A surface that mixes hydrophobic side chains with charged ones poses a double problem: a binder must fit the nonpolar parts closely while leaving each nearby charge with water or a suitable partner. This site on sorbitol dehydrogenase from Gammaproteobacteria is such a surface, built from both helices and loops. All structures and outcomes here are computed by a model, and real binding may differ.

The target sequence is: MDWLDEFYHLSSALTDYKVVQLKGTGVGEEYLDVLSTIIPQDILSELFDCYRSLKVQNSSKPKEQLIRDAILCDAKLGPVARNIIKMWYLSIWYQMPDDWRQQFGKPNQGSPKYQDVQFVVSRNAYIQGLVWEALGSHPMGAKQPGYGTWSDKPTDKGSVISTAS

The starting binder, a helical miniprotein of 70 residues, is: SKALAEAMSLLIELLQKIPQEINSKLADEFVDRVKKYEKENPGDSKEKRGEEVRKIALDVIDKVKAVMNQ

Backbone model:
Amino acid sequence: MDWLDEFYHLSSALTDYKVVQLKGTGVGEEYLDVLSTIIPQDILSELFDCYRSLKVQNSSKPKEQLIRDAILCDAKLGPVARNIIKMWYLSIWYQMPDDWRQQFGKPNQGSPKYQDVQFVVSRNAYIQGLVWEALGSHPMGAKQPGYGTWSDKPTDKGSVISTAS
Amino acid sequence: SKALAEAMSLLIELLQKIPQEINSKLADEFVDRVKKYEKENPGDSKEKRGEEVRKIALDVIDKVKAVMNQ
């Protein structure tokens, strides 16, 4: 099972960005790691299966409507899908809603890398947020020192570290 | 513009400082409004898109600040 490929295709449908654009961010594996750590495996499997079924469905309805009706409006799958969209756009994982956690959540097993609490996924994820593509710009720290979003500056492969680091 | 990048950075920072259920709903609203704008205006210039997304960000920032004042 290649959930990474499934995740990119689902993410493309949810964000309206092409798979190649999402892969180009380099952060899709991090987002899938967050999801697979926090969300029960059977619910993630159901989400991917649902999307795969919609892709092969012969329908006169627009794809956006099919996804809305079968995924976004679904009480189990919808909140997960909305968190995927928010991670891509904002790089933030949001704690699942209390009623969702009560009905579908289960205790973490041991000490997982990620907890179901609000957090910015990573510095690199923040830089690659789709909100910056929508603006037609990069965050001030993406490839150069910038304004007030992070204290550290990213560097390119083998780049000289800025003096402010 | 730099003012726009500053608005986004502020929005993301402030969202993390309010109760999570409200934060999540306001983040959904922001993302939904940006996506809607993009679908409805695919031909807009980068400058126009930046202006409109900045307006959305500032409106949501005002809502976050209202929550913080409660």
């Amino acid at each position: 099972m290649d959930w990474l490929d499934e995740f990119y295709h689902l993410s493309s449908a949810l964000t309206d960005y092409k798979v190649v654009q999402l892969k180009g961010t380099g952060v899709g594996e991090e987002y899938l790691d967050v999801l697979s750590t926090i969300i029960p495996q059977d619910i993630l499997s159901e989400l991917f299966d649902c999307y795969r079924s919609l892709k092969v469905q012969n329908s006169s309805k627009p794809k956006e409507q099919l996804i809305r009706d079968a995924i976004l409006c679904d009480a189990k799958l919808g909140p997960v899908a909305r968190n995927i969209i928010k991670m891509w756009y904002l790089s933030i994982w949001y704690q699942m809603p209390d009623d969702w956690r009560q009905q579908f959540g289960k205790p973490n097993q041991g000490s997982p890398k990620y907890q179901d609490v609000q957090f910015v996924v990573s510095r690199n994820a923040y830089i690659q947020g789709l909100v910056w593509e929508a603006l037609g710009s990069h965050p001030m720290g993406a490839k150069q020192p910038g304004y007030g979003t992070w204290s550290d500056k990213p560097t390119d492969k083998g780049s000289v570290i800025s003096t402010a680091s | 513009s730099k003012a726009l990048a500053e608005a986004m950075s502020l929005l993301i920072e402030l969202l993390q400082k309010i109760p999570q259920e409200i934060n999540s709903k306001l983040a959904d609203e922001f993302v939904d409004r940006v996506k809607k704008y993009e679908k409805e205006n695919p031909g807009d210039s980068k400058e126009k898109r930046g202006e409109e997304v900045r307006k959305i960000a500032l409106d949501v920032i005002d809502k976050v600040k209202a929550v913080m004042n409660q």

The binder's first helix lays L4, M8 and I12 against target Y126, V131, W132 and L135. Its second helix supplies most of the interface, running from target Y94 and Q118, past K86, Y89 and L90, to the acidic D16 and E64. Each candidate makes one swap in the running best, initially the starting binder, and is compared with it.

The first candidate, A27Y, replaces a second-helix alanine whose methyl group rests against target Y94. The calculation strongly disfavors it. The binder can no longer be placed reliably on the target, which suggests that the alanine sits too close to the surface to be replaced by a phenol ring.

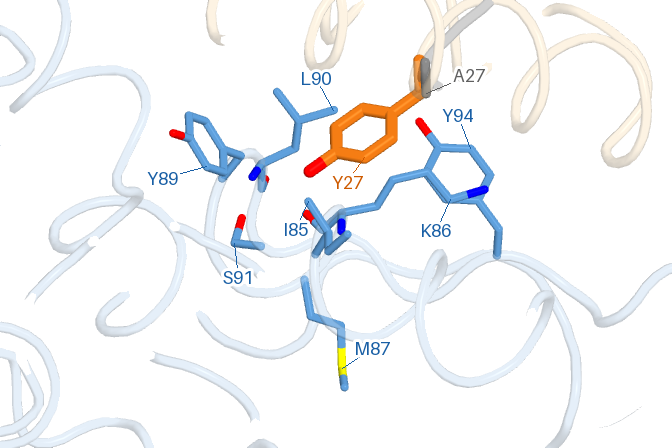
A27Y is laid onto the earlier pose near target K86, Y89, L90 and Y94, with the old side chain gray, the new one orange and target residues blue. Only one of the repeated predictions is pictured each time, with dashes for its possible hydrogen bonds; the text follows the consensus of the predictions, so the two can differ.

A27F puts a ring without the hydroxyl at the same contact with target Y94. The predicted loss is again large, with no dependable binding geometry. Since both rings fail, bulk is a likelier cause than the polarity of tyrosine.

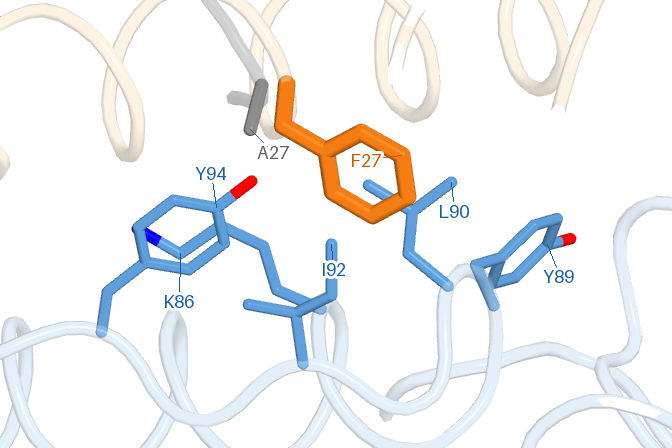
A27F is laid onto the earlier pose among target K86, Y89, L90, I92 and Y94.

One turn earlier, binder N23 lies against target Y94 and hydrogen-bonds to both Y94 and Q118. With N23W, the design is predicted to bind far worse. No trustworthy arrangement emerges, probably because the large indole can neither fit the amide's space nor reproduce its paired donor and acceptor.

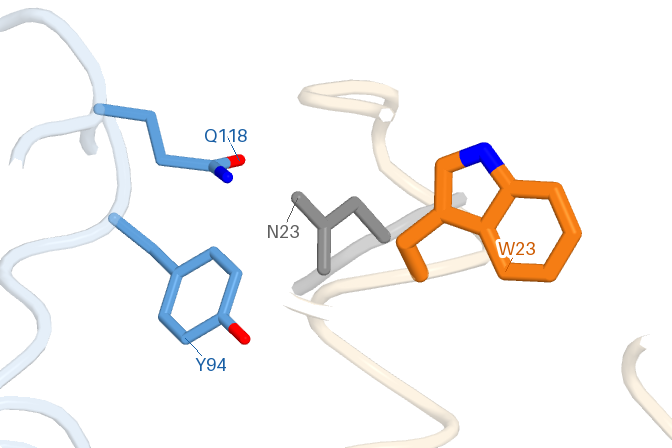
N23W is shown beside target Y94 and Q118.

V31L lengthens a second-helix side chain that nestles against target Y89 and L90. The modelled interface deteriorates sharply, and the binder's placement becomes uncertain. Leucine preserves the hydrophobic character, so the likely trouble is its extra carbon and more distant branch point.

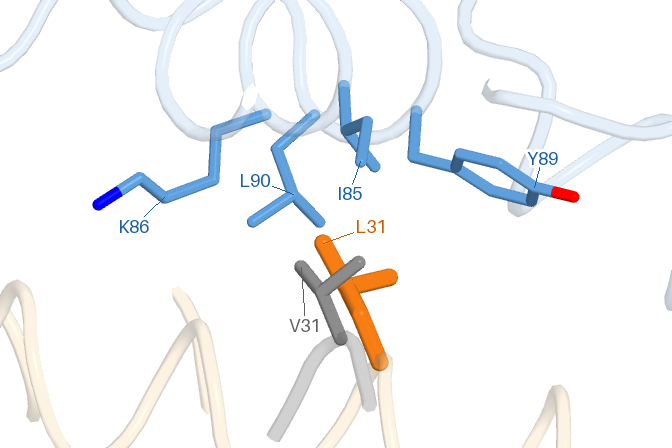
V31L appears with target I85, K86, Y89 and L90.

V31D offers a carboxylate of roughly valine's size to the same target pair, Y89 and L90. Predicted binding is greatly reduced, and the model settles on no convincing complex. A charge here would presumably have to shed water without finding a compensating partner.

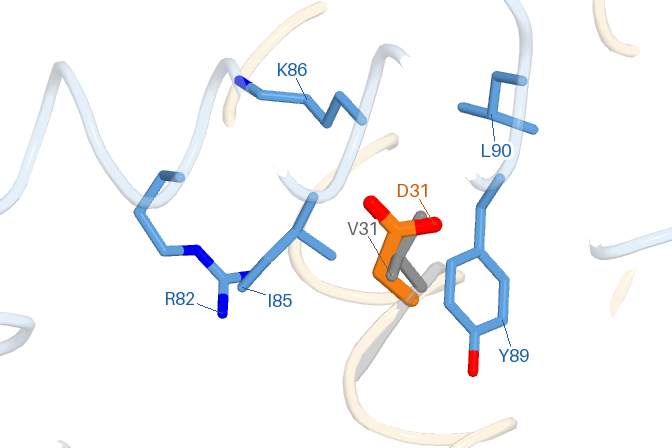
V31D is drawn among target R82, I85, K86, Y89 and L90.

N23F exchanges the amide that bonds to target Y94 and Q118 for a phenyl ring. This candidate is disfavored by the calculation. The ring only grazes Y94, while the backbone of binder L15 takes up hydrogen bonds to Y94 and Q118, and binder Q16 meets target I92. These substitutes apparently do not repay the loss of the asparagine.

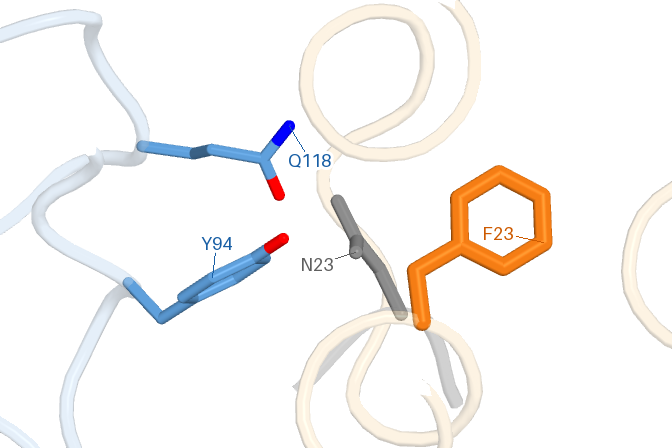
Target Y94 and Q118 are shown with N23F.

Binder D32, in the second helix, forms a salt bridge with target R82. Making the swap D32P brings a large predicted loss, with no reliable placement. Proline lacks the backbone NH needed for helical hydrogen bonding, so it probably distorts the helix that carries most of the interface.

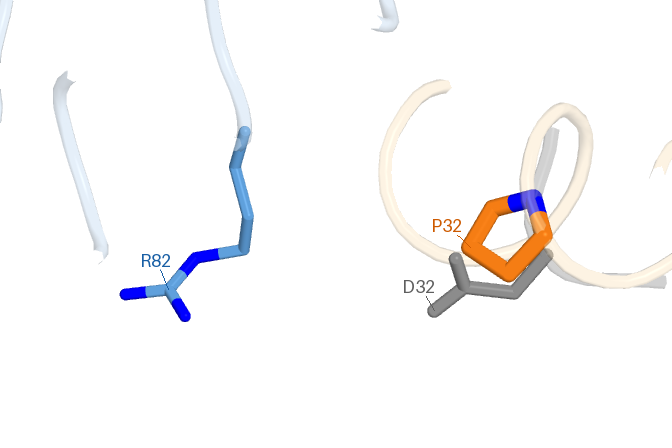
D32P is shown near target R82.

N23L keeps approximately the shape of the asparagine facing target Y94 and Q118 but makes it nonpolar. The design is predicted to bind much worse. Leucine scarcely reaches Y94, the backbone at binder L15 and Q16 gains hydrogen bonds, and binder Q20 loses its packing against Q118. Failure at nearly unchanged size points to the amide's hydrogen bonding as what all three replacements lack.

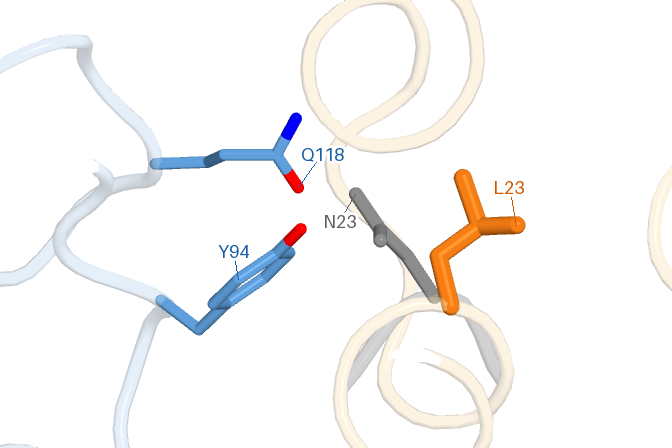
N23L appears beside target Y94 and Q118.

D28Y replaces a second-helix aspartate that forms salt bridges with target R82 and K86. Predicted binding is reduced. Tyrosine lies against target R82, I85 and K86 but cannot form ion pairs, and the links from binder D32 to target R82 and from binder E38 to target Y89 also disappear. Added surface seems a poor exchange for charge complementarity here.

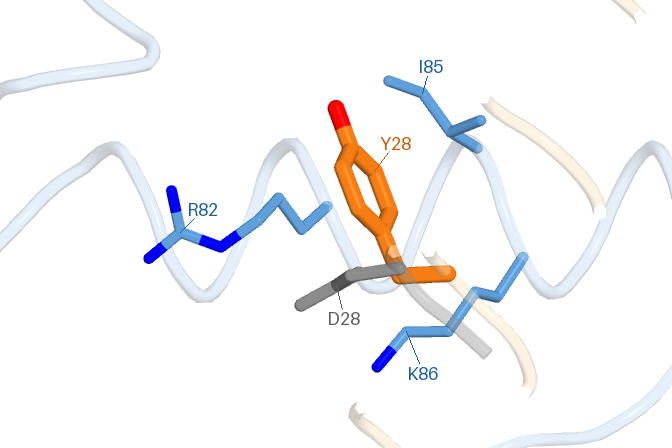
D28Y is drawn with target R82, I85 and K86.

On the first helix, binder L4 touches target L135, and L4W enlarges it to an indole. Predicted binding is essentially unchanged. Tryptophan makes only glancing contact with L135, which suggests that this position contributes little and has room to spare.

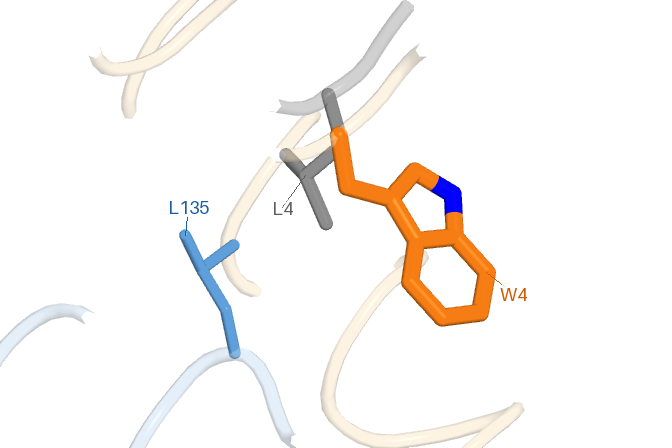
L4W is shown next to target L135.

L4F tries a smaller aromatic ring in place of the leucine beside target L135. The calculation shows no clear preference, so leucine stays. Phenylalanine keeps the L135 contact, while binder K39 loses its packing against target E64. One hydrophobic group appears about as useful as another at position 4.

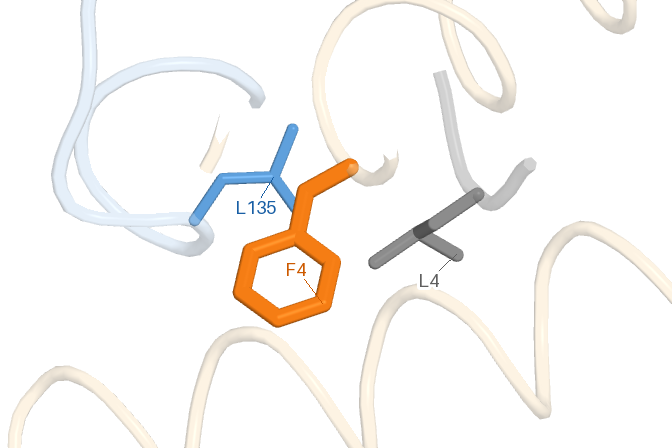
Target L135 is drawn with L4F.

V31W places the largest side chain where valine meets target Y89 and L90. It is heavily disfavored by the calculation, which yields no well-defined complex. Together with leucine and aspartate, it implies a tight nonpolar space suited to valine. The starting binder is still the running best.

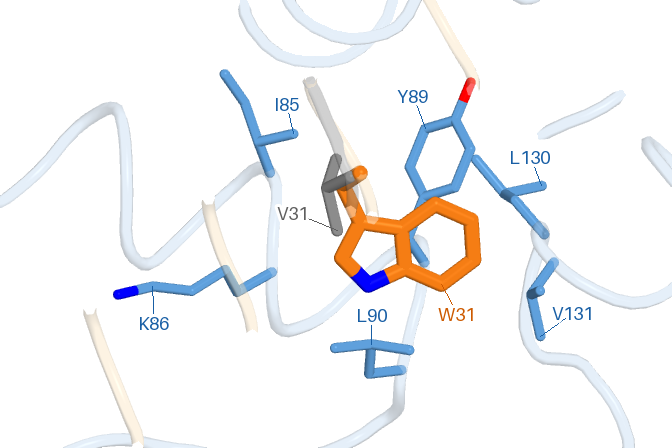
V31W is laid onto the earlier pose near target I85, K86, Y89, L90, L130 and V131.

D32G removes the side chain that pairs with target R82. The modelled interface improves, and this candidate becomes the running best. Glycine makes no lasting contact with the target, but the binder shifts: its V34 meets target Y89, while its Q20 and K35 lose packing against target Q118 and T15, respectively. These contacts do not clearly explain the gain, and glycine usually destabilizes a helix. Perhaps it permits a useful adjustment that rigid proline does not.

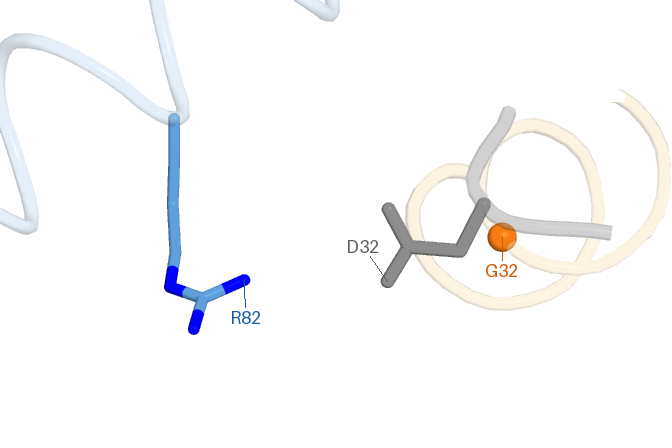
D32G appears beside target R82.

In the shifted binder, K35 on the second helix forms a salt bridge with target D16 and a hydrogen bond to the backbone of target L14. K35H leaves predicted binding about the same and is not kept. The binder moves again, and histidine hydrogen-bonds to target D16 and the T15 backbone. Binder K39 gains a salt bridge with D16, but binder E21 approaches the like charge of target D98, so benefits and costs may cancel.

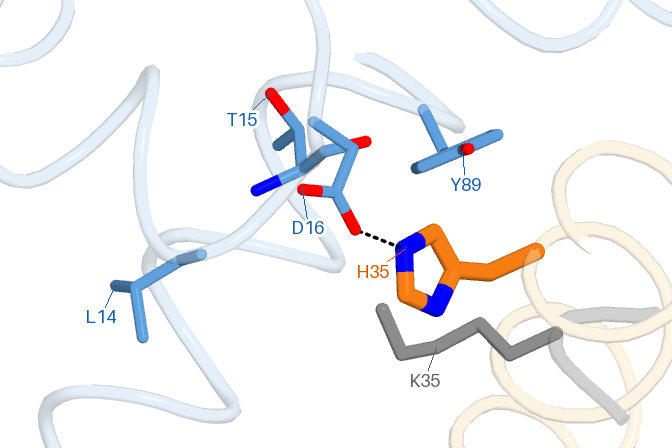
K35H is shown with target L14, T15, D16 and Y89.

On the third helix, binder R49 hydrogen-bonds to target Y17, and R49M substitutes a flexible, uncharged chain. The result is a predicted loss. Methionine settles against target A134 and binder Q20 regains its packing with target Q118, but binder V34 leaves target Y89. A small nonpolar contact probably cannot replace what the polar guanidinium group provides.

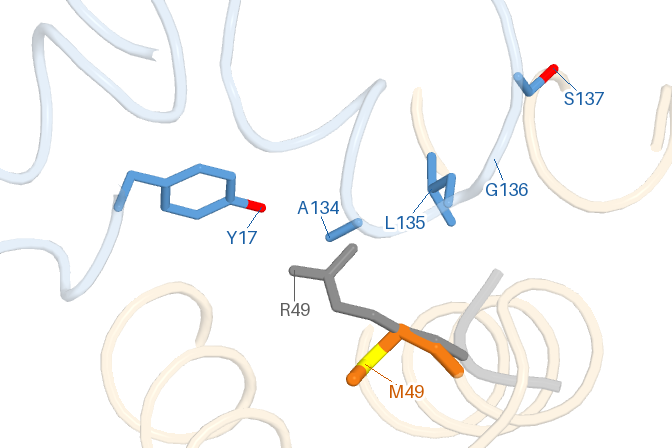
R49M is drawn near target Y17, A134, L135, G136 and S137.

Binder S24, on the second helix, hydrogen-bonds to target K86 and touches target Y94. The swap S24E is favored by the calculation and joins D32G in the running best. Glutamate keeps the Y94 contact, lies along K86 and forms a salt bridge with it, while binder Q20 again meets target Q118. Longer reach and an opposite charge likely make it a better partner for the lysine.

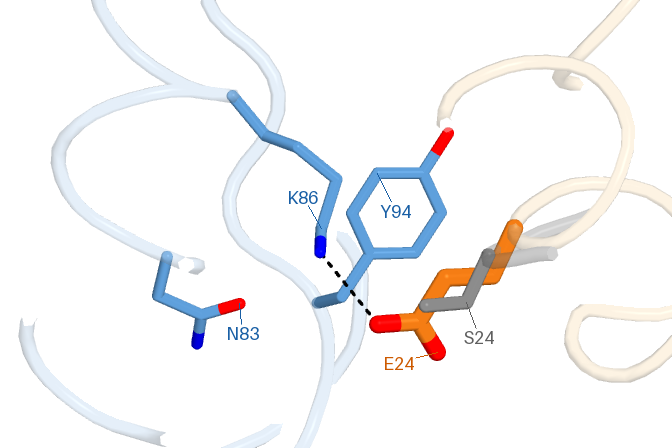
S24E appears with target N83, K86 and Y94.

E38R reverses the charge of a second-helix glutamate that now hydrogen-bonds to target Y17 and lies against the acidic target D16. The design is predicted to bind better, and the swap is carried forward. Arginine retains a hydrogen bond and packing with Y17 and bonds to the D16 backbone. Relief of charge repulsion is a plausible cause, although the whole binder also shifts. Its E6, M8 and D28 gain packing with target M140, L135 and K86, respectively, while its I12 and Q16 lose contacts around target I92, Q118 and V120.

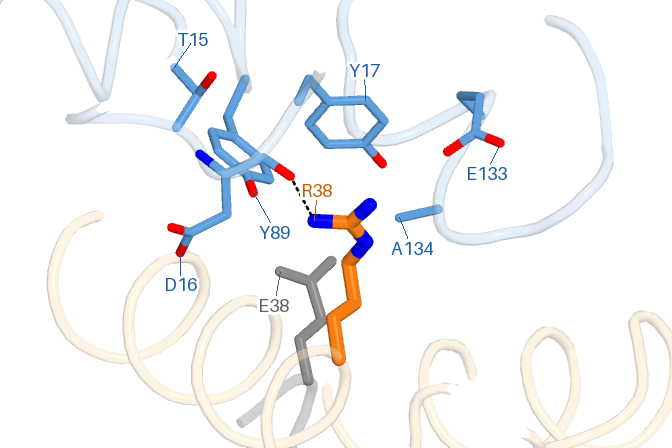
E38R is shown among target T15, D16, Y17, Y89, E133 and A134.

E24L puts a hydrocarbon in place of the glutamate that pairs with target K86 and touches target Y94. The modelled interface deteriorates, so glutamate stays. Leucine still touches both residues, but the salt bridge is gone and the binder moves, gaining contacts at its I12 and Q16 and losing others at L4, E6 and M8. Compared with both serine and leucine, glutamate seems to owe its advantage to charge.

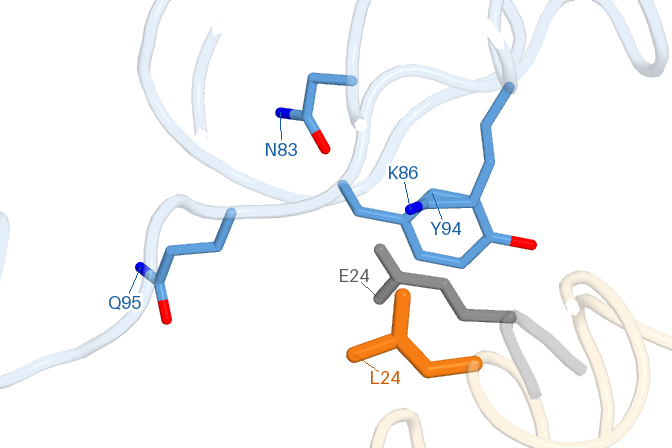
E24L is drawn with target N83, K86, Y94 and Q95.

The best design overall carries S24E, D32G and E38R, which together give a large predicted gain over the start and a confidently modelled interface.

Its sequence is: SKALAEAMSLLIELLQKIPQEINEKLADEFVGRVKKYRKENPGDSKEKRGEEVRKIALDVIDKVKAVMNQ

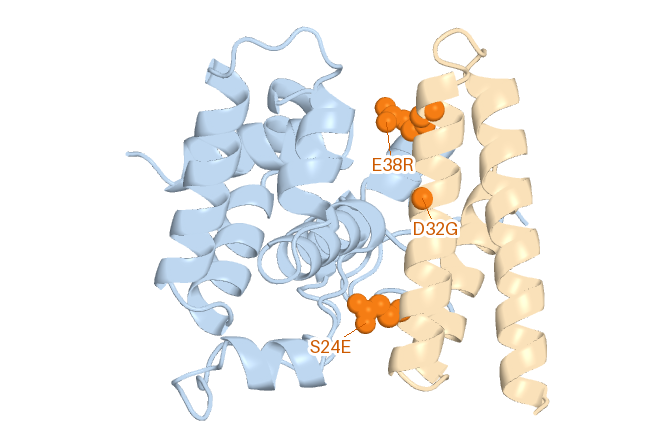
The whole final complex is shown with the target pale blue, the binder pale orange and the side chains that differ from the start as orange spheres.

The predictions favor a binder with a closely fitted nonpolar center: a small A27 against target Y94, and a compact V31 against target Y89 and L90. Binder M8, I12, F30 and V53 extend the hydrophobic contact, though no swap tests them, and position 4 accepts aromatic rings without benefit.

Around that center, the predictions favor polar groups matched to their neighbors. Binder position 23 calls for an amide that bonds to target Y94 and Q118, and positions 24 and 28 for carboxylates facing target K86. Toward target D16, Y17 and E64, the preferred binder is basic, with K35, R38 and K39, although histidine serves about as well at 35. Arginine is preferred to methionine at 49, where it finally pairs with target E133, and glycine is preferred to aspartate at 32. The features to avoid are added bulk at 27 or 31, a carboxylate at 31, hydrophobic replacements for the polar contacts, an acid beside target D16, and proline within the main binding helix.